Designing a minibinder against a SUKH-3 domain protein

The target was a SUKH-3 domain containing protein from Micromonosporaceae, possibly one domain of a longer chain.

Target sequence: MEPRALDPEPGRFPPEVARELAAGGWDPATRAERTEGARRMQEAAEGIPGQQFRQERFPALAAAEEFHGVTSYRSSPGAAQLVRPFDIGSPDGTLYLADPLHELGELVGARMFPLGREGRAEGVLAIDERGRVFALDQGGEWFLGQTLDEALVALVTGLPAARVRDDGTW

Starting binder, 81 residues: MDEILTARTEITVDMLDNDGELVTIPVVFDAEYTIDEDGNLSIASSTMEVDSSDLAKVDKDALLLVVSFKFRKILRKEKGL

Structure prediction before any mutation:
């Protein structure tokens, strides 16, 4: 008797990760319903002075639309670091970061889009126009993965995150 | 090996309030921090002094994150890092 949450796309994620995401609301079949949430997040961020990225949809916006509203409440020891709760597409948790996201984007050479929160808003998740995912917290800026899928695996399982250095490398 | 340093800095943050309106929040940020061998600045501890009416308009954790970011940027510039 088993599926607390079915894996809607077998092979895409490790089973542990797929179950956590699905339990948190990930359902590829309802992607269109999440598009409005992601759009509202982008519009709110664009209202902050210095955050004027209205002229194109980032490829990363489509990825956020797939996972908007997905929440993990997991808080546990992980493979290399503590796993903390996170959520994708919380406009109230990410819109204040327009200046930090702009600065990080300048540093790594790609525009940043807010993606969600980590640690009950102690940290912020961001995704750039190349699809790379970062976390920002009081301790600094951290690279989580080359794709959102990789970053979600890292978040759910507690994989190590590399600090973004001053020259935009990790 | 990292030496603990201190600084007290006034930082202003522009952000959206709960109604979606821009607000400007002045914060006095008092922090202990370290600089590692590669020049990375990390905040070890901090306090924010902010008007309670301003704080009621925004998420405190969100404000702290933005203030911390601006603090690191200010200090890096001052120290030539």
């Amino acid at each position: 008797m088993e599926p607390r949450a079915l894996d809607p796309e077998p092979g895409r994620f490790p089973p542990e990760v797929a179950r956590e995401l699905a339990a948190g609301g990930w359902d590829p079949a309802t992607r269109a319903e999440r598009t409005e949430g992601a759009r509202r997040m982008q519009e709110a961020a664009e209202g902050i002075p210095g955050q004027q990225f209205r002229q194109e949809r980032f490829p990363a916006l489509a990825a956020a639309e797939e996972f908007h509203g997905v929440t993990s409440y997991r808080s546990s020891p992980g493979a290399a670091q503590l796993v903390r709760p996170f959520d994708i597409g919380s406009p109230d948790g990410t819109l204040y970061l327009a200046d930090p996201l702009h600065e990080l984007g300048e540093l790594v050479g790609a525009r940043m889009f807010p993606l969600g929160r980590e640690g009950r808003a102690e940290g912020v998740l961001a995704i750039d126009e190349r699809g790379r995912v970062f976390a920002l917290d009081q301790g600094g800026e951290w690279f989580l993965g080359q794709t959102l899928d990789e970053a979600l695996v890292a978040l759910v399982t507690g994989l190590p995150a590399a600090r973004v250095r001053d020259d935009g490398t990790w | 090996m990292d030496e603990i340093l201190t600084a007290r800095t006034e930082i202003t943050v522009d952000m959206l309030d709960n109604d979606g309106e821009l607000v400007t929040i002045p914060v006095v940020f008092d922090a202990e921090y370290t600089i590692d061998e590669d020049g990375n600045l990390s905040i070890a501890s901090s306090t924010m002094e902010v008007d309670s009416s301003d704080l009621a308009k925004v998420d405190k954790d969100a404000l702290l994150l933005v203030v911390s970011f601006k603090f690191r940027k200010i200090l890096r510039k001052e120290k030539g890092l």

The site comprised a helical stretch of the target (L95, Y96, D99, P100, E103), the strands and loops around A121 and Q138 to E141, and a charged loop bearing R163, R165 and D166. The binder met it mainly through its second helix, aided by its first and third strands. All structures and outcomes came from computation, not experiment. Each trial edited the best binder so far, the parent sequence, which was replaced only when a variant ranked better.

Trial 1, L to R at position 16 and S to T at 46, was predicted to be neutral. R16 lay against target L95 as leucine had. The hydrogen bond from position 46 to target Q138 and binder K70's salt bridge to target D99 disappeared without evident cost.

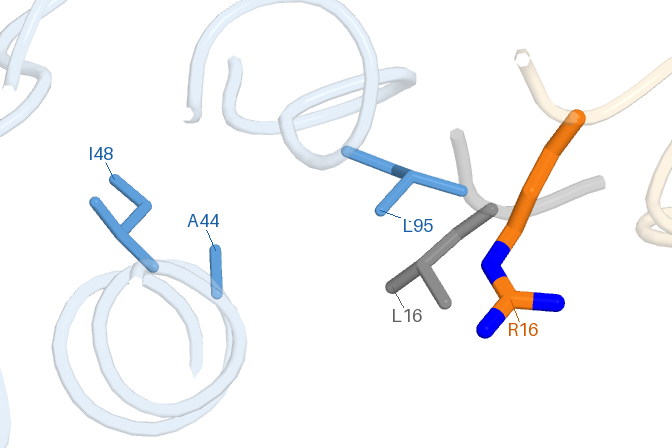
L to R at position 16 near target L95, with the old side chain gray, the new one orange and target residues blue. Each close-up shows one of several predicted models, with close polar atoms joined by dashes; the text follows the consensus of the predictions, so the two can differ.

Trial 2, A to T at position 62, V to M at 66 and R to Y at 72, ranked far worse. A62 and V66 had touched target Y96, while R72 had bonded to target Q138 and E141. Losing that charge may have mattered, but the variant could not be placed reliably.

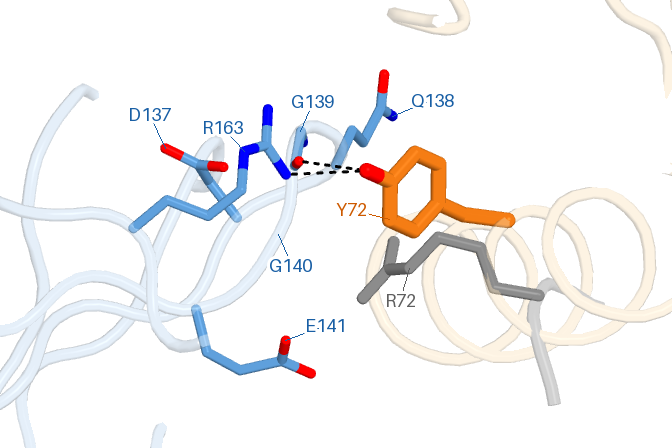
R to Y at position 72, with target Q138, E141 and R163.

Trial 3, D to Q at position 61, V to Y at 66 and R to K at 76, was favored by the calculation and became the parent sequence. Where valine had touched target Y96, Y66 reached P100 and hydrogen-bonded to D99, a plausible but unisolated source of the gain. Q61 stayed against target A121, K76 kept the salt bridge to target D166, and binder S68 gained a hydrogen bond to target Q138.

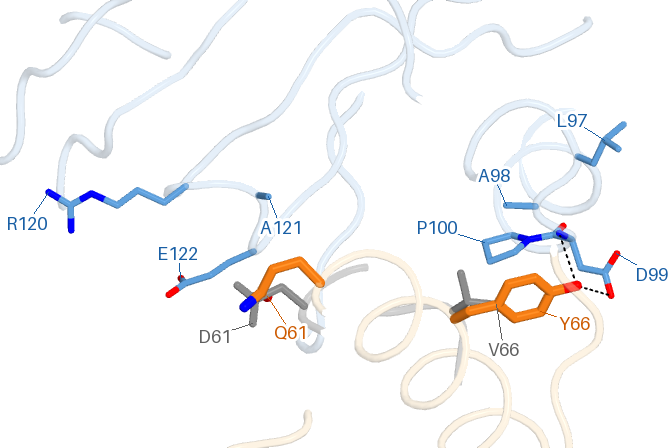
V to Y at position 66 and D to Q at 61, with target D99, P100 and A121.

Trial 4, M to W at position 15, L to I at 65 and F to I at 69, ranked worse. Position 15 had no lasting contact either way. I65 touched more of the target, but I69 kept only target P100 and lost E103, perhaps for lack of reach.

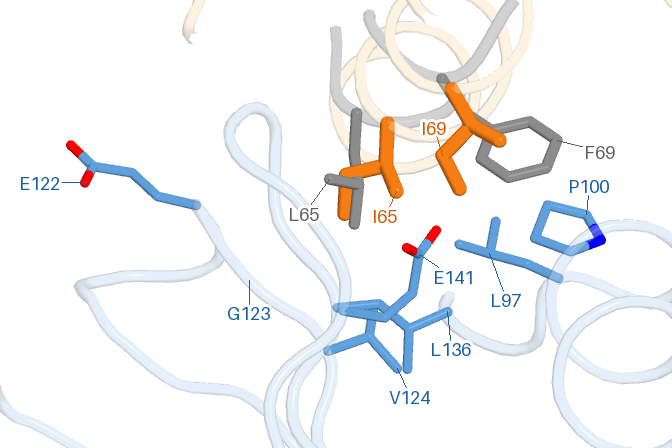
L to I at position 65 and F to I at 69, with target L97, P100 and G123.

Trial 5, D to Q at position 38, L to I at 65 and F to G at 69, was predicted to be deleterious. Q38 only grazed target R165. Glycine gave up the ring's contacts with target P100 and E103, and the broader packing of I65 apparently did not compensate.

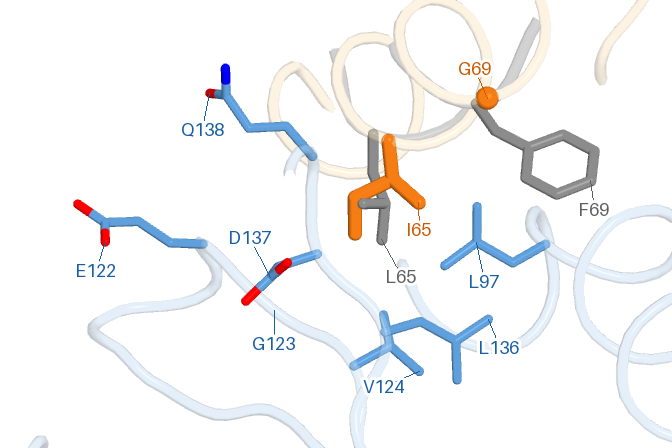
L to I at position 65 and F to G at 69, with target L97, V124 and D137.

Trial 6, L to P at position 16, N to M at 40 and F to K at 69, ranked better, and all three edits were kept. P16 picked up target Y96, and position 40 moved from target R163 to R165 and D166. K69 formed salt bridges with target E103 and E141, suggesting that this acidic patch suits a cation better than a ring. Binder D36 also paired with target R165, and the backbones of binder L41 and I43 hydrogen-bonded to target R163 and G139, respectively.

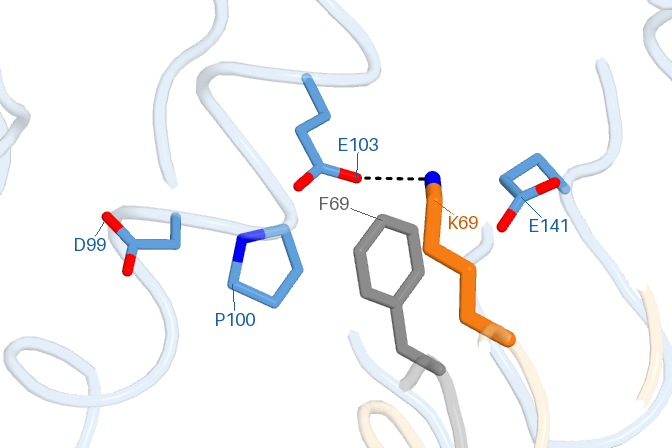
F to K at position 69, with target E103 and E141.

Trial 7, D to W at position 36, L to A at 41 and S to L at 45, was strongly disfavored. Uncharged W36 forfeited the salt bridge to target R165. A41 kept the backbone bond to target R163 and L45 made one to Q138, but binder S42 and I43 lost their hydrogen bonds, suggesting a less well seated third strand.

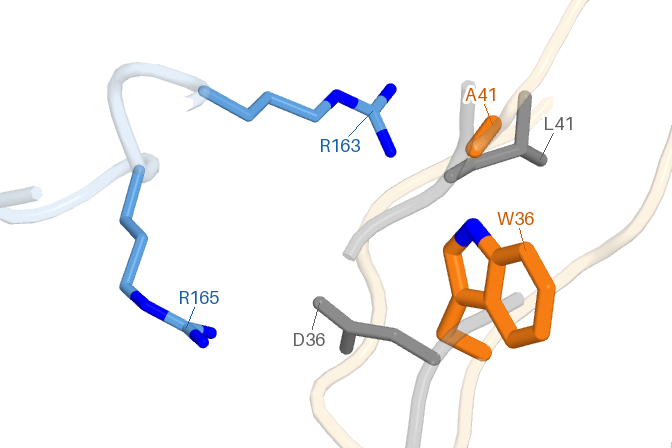
L to A at position 41 and D to W at 36, with target R163 and R165.

Trial 8, N to T at position 18, L to F at 65 and Y to R at 66, was inferior by the score. Position 18 remained marginal, and F65 traded target L136 for L97 and V124. R66 paired with target D99 but gave up tyrosine's contacts with Y96 and P100, while binder K69 lost its bridge to target E141.

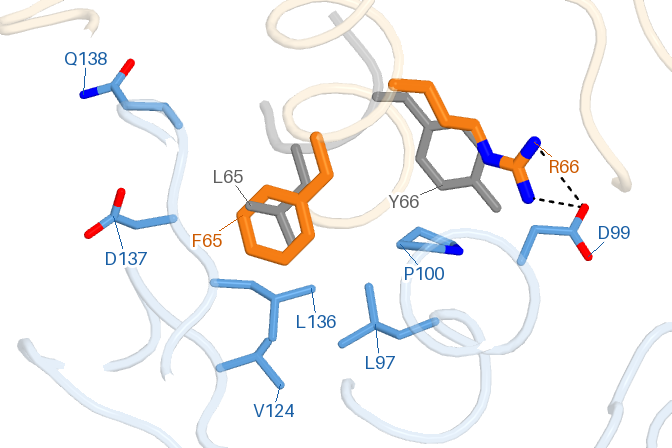
L to F at position 65 and Y to R at 66, with target L97, D99 and P100.

Trial 9, M to N at position 40, L to V at 41 and Q to N at 61, ranked about level with the parent sequence. N40 returned to target R163, but hydrogen bonds from binder positions 41, 43 and 61 vanished, as did binder D36's salt bridge. The contacts do not explain why this was tolerated.

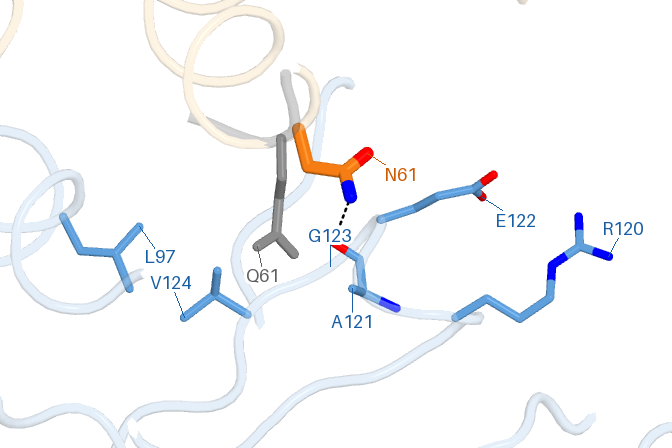
Q to N at position 61, with target A121, E122 and G123.

Trial 10, L to T at position 41, K to L at 69 and K to S at 73, was predicted to bind worse. T41 retained the backbone bond to target R163, and S73 hydrogen-bonded to target E103. L69 exchanged its salt bridges for nonpolar contact with target P100 and L136, probably a poor trade, and the binder shifted on the target.

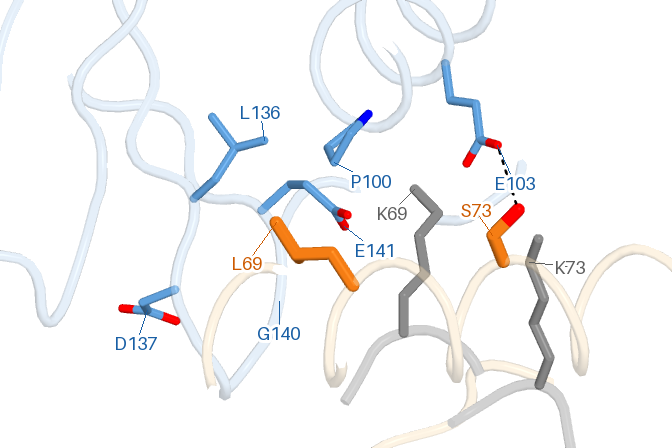
K to L at position 69 and K to S at 73, with target P100, E103 and E141.

Trial 11, P to F at position 16, S to Y at 42 and I to Y at 43, was neutral by the score. F16 and Y42 merely brushed target Y96 and R163, and Y43 rested on target Q138 and G139 without the backbone bond. A new hydrogen bond from binder S68 to target Q138 may have offset these losses.

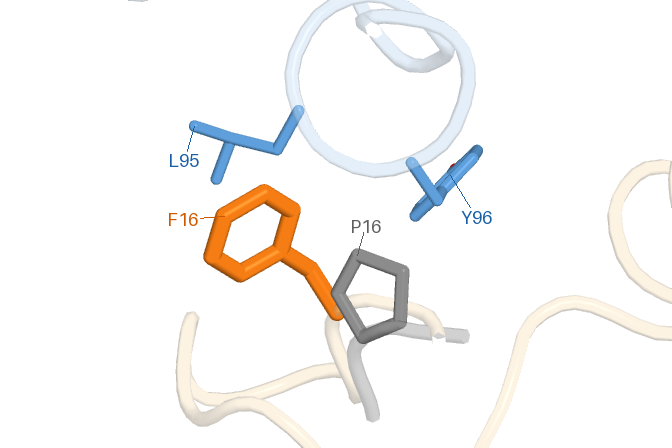
P to F at position 16, with target L95 and Y96.

Trial 12, M to F at position 40, S to G at 42 and K to M at 73, was predicted to be strongly deleterious. F40 left target R165 and D166 for R163, G42 lost serine's hydrogen bond to R163, and M73 lost a faint contact with target E103. Binder D36 and I43 lost their bonds too, possibly because flexible glycine loosened the strand.

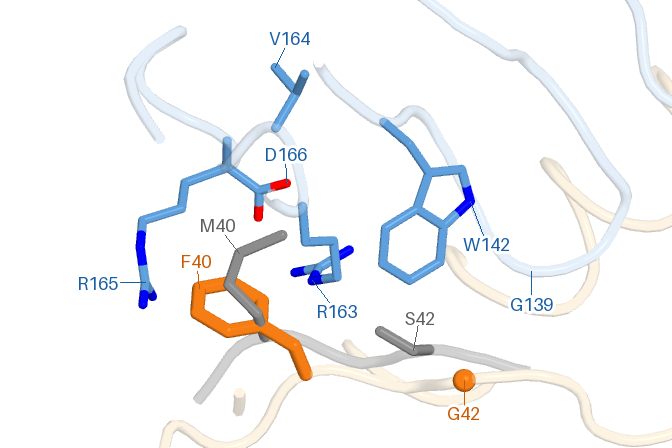
M to F at position 40 and S to G at 42, with target R163, R165 and D166.

Trial 13, Q to N at position 61 and Y to I at 66, left the ranking essentially unchanged. The shorter N61 still bonded to the target backbone at A121, though not G123. I66 settled against target L97 instead of Y96 and P100, so tyrosine appeared replaceable here.

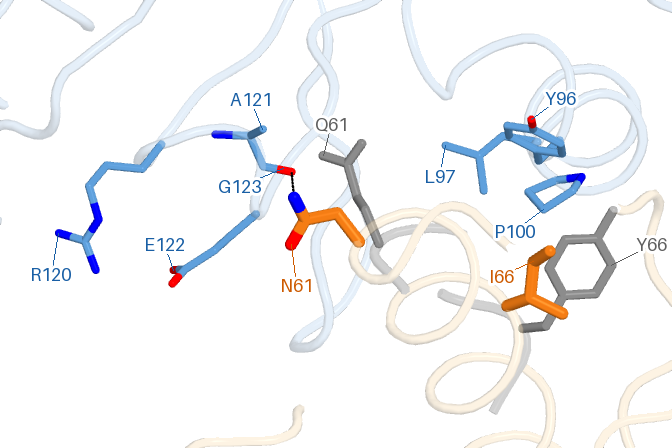
Q to N at position 61 and Y to I at 66, with target Y96, L97 and A121.

Trial 14, Q to M at position 61, L to F at 65 and K to F at 76, was far inferior by the score. F65 widened its packing, but M61 lost the hydrogen bonds to target A121 and G123, and F76 lost the salt bridge to target D166. Added nonpolar contact seemingly could not replace these polar links.

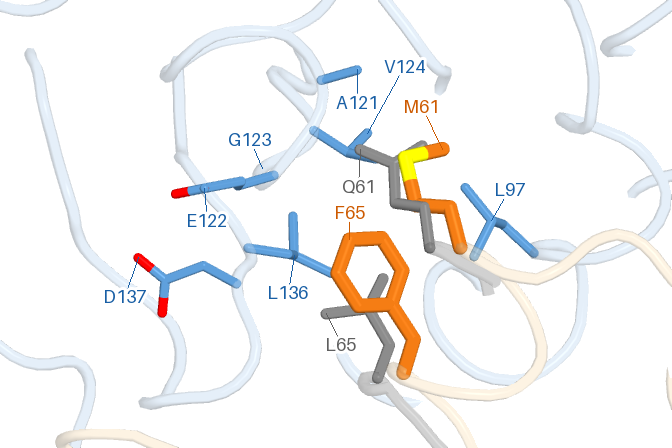
L to F at position 65 and Q to M at 61, with target A121, G123 and L136.

Trial 15, N to K at position 18 and A to P at 62, was predicted to be beneficial and became the parent sequence. K18 only skimmed the target, and P62 lay against target Y96 as alanine had. However, binder M15, V58 and D59 gained contacts with Y96. Proline near the start of the helix may have steadied the preceding loop, though it was not tested alone.

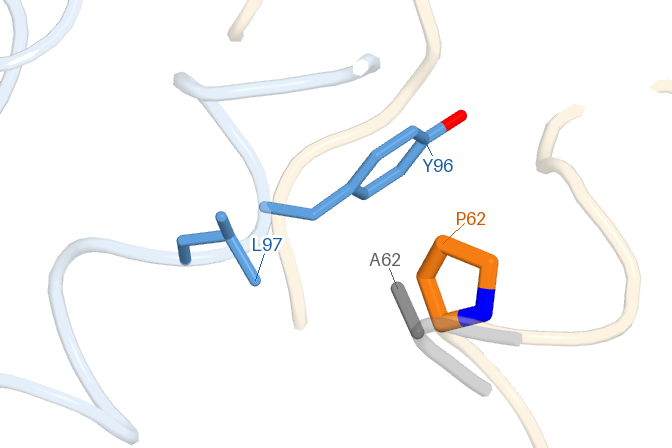
A to P at position 62, with target Y96 and L97.

Trial 16, I to V at position 4, D to Y at 59 and K to H at 79, was disfavored. Positions 4 and 79 had no stable target contact before or after, making 59 the likelier cause. Y59 lay against target D92 and G93, abandoning aspartate's hydrogen bonds to Y96, and binder P16 and V58 also lost that ring.

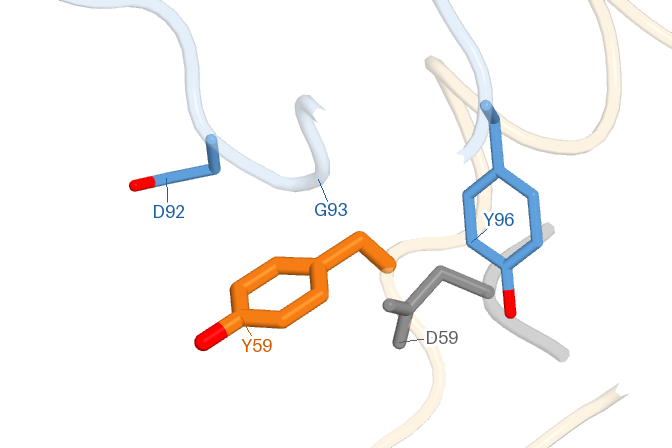
D to Y at position 59, with target D92, G93 and Y96.

The best design came from trial 15 and ranked far better than the start. It carried P16, K18, M40, Q61, P62, Y66, K69 and K76.

Final sequence: MDEILTARTEITVDMPDKDGELVTIPVVFDAEYTIDEDGMLSIASSTMEVDSSDLAKVDKQPLLLYVSKKFRKILKKEKGL

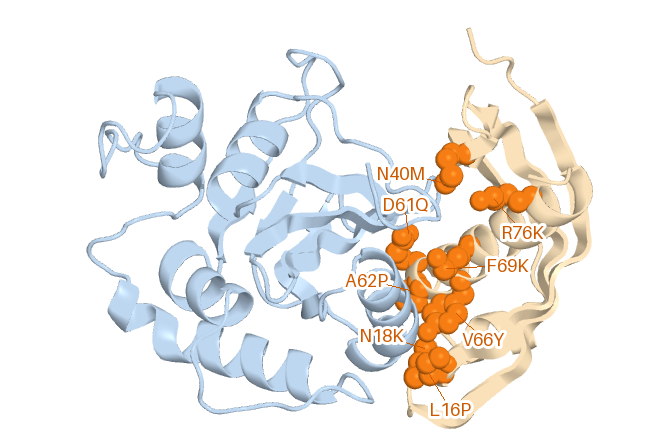
The final complex, with the target pale blue, the binder pale orange and side chains that differ from the start as orange spheres.

Against this target, the predictions favored surrounding target Y96 with nonpolar side chains (binder M15, P16, V58 and P62) and a hydrogen-bonding D59. They favored positive charges along the second helix, with K69, R72, K73 and K76 facing target E103, E141 and D166, and acidic binder residues at 36 and 38 facing target R165. Binder M40 to I43 lay along target G139 and the R163 loop, although their hydrogen bonds were sometimes lost without penalty. Either amide served at binder position 61, and tyrosine or isoleucine at 66.

Because edits always came in groups, what to avoid is an inference. The predictions disfavored variants that removed the charge at binder position 36, 69, 72 or 76, placed glycine at 42 or tyrosine at 59, or replaced L65 with isoleucine or phenylalanine, even when the new side chain touched more of the target.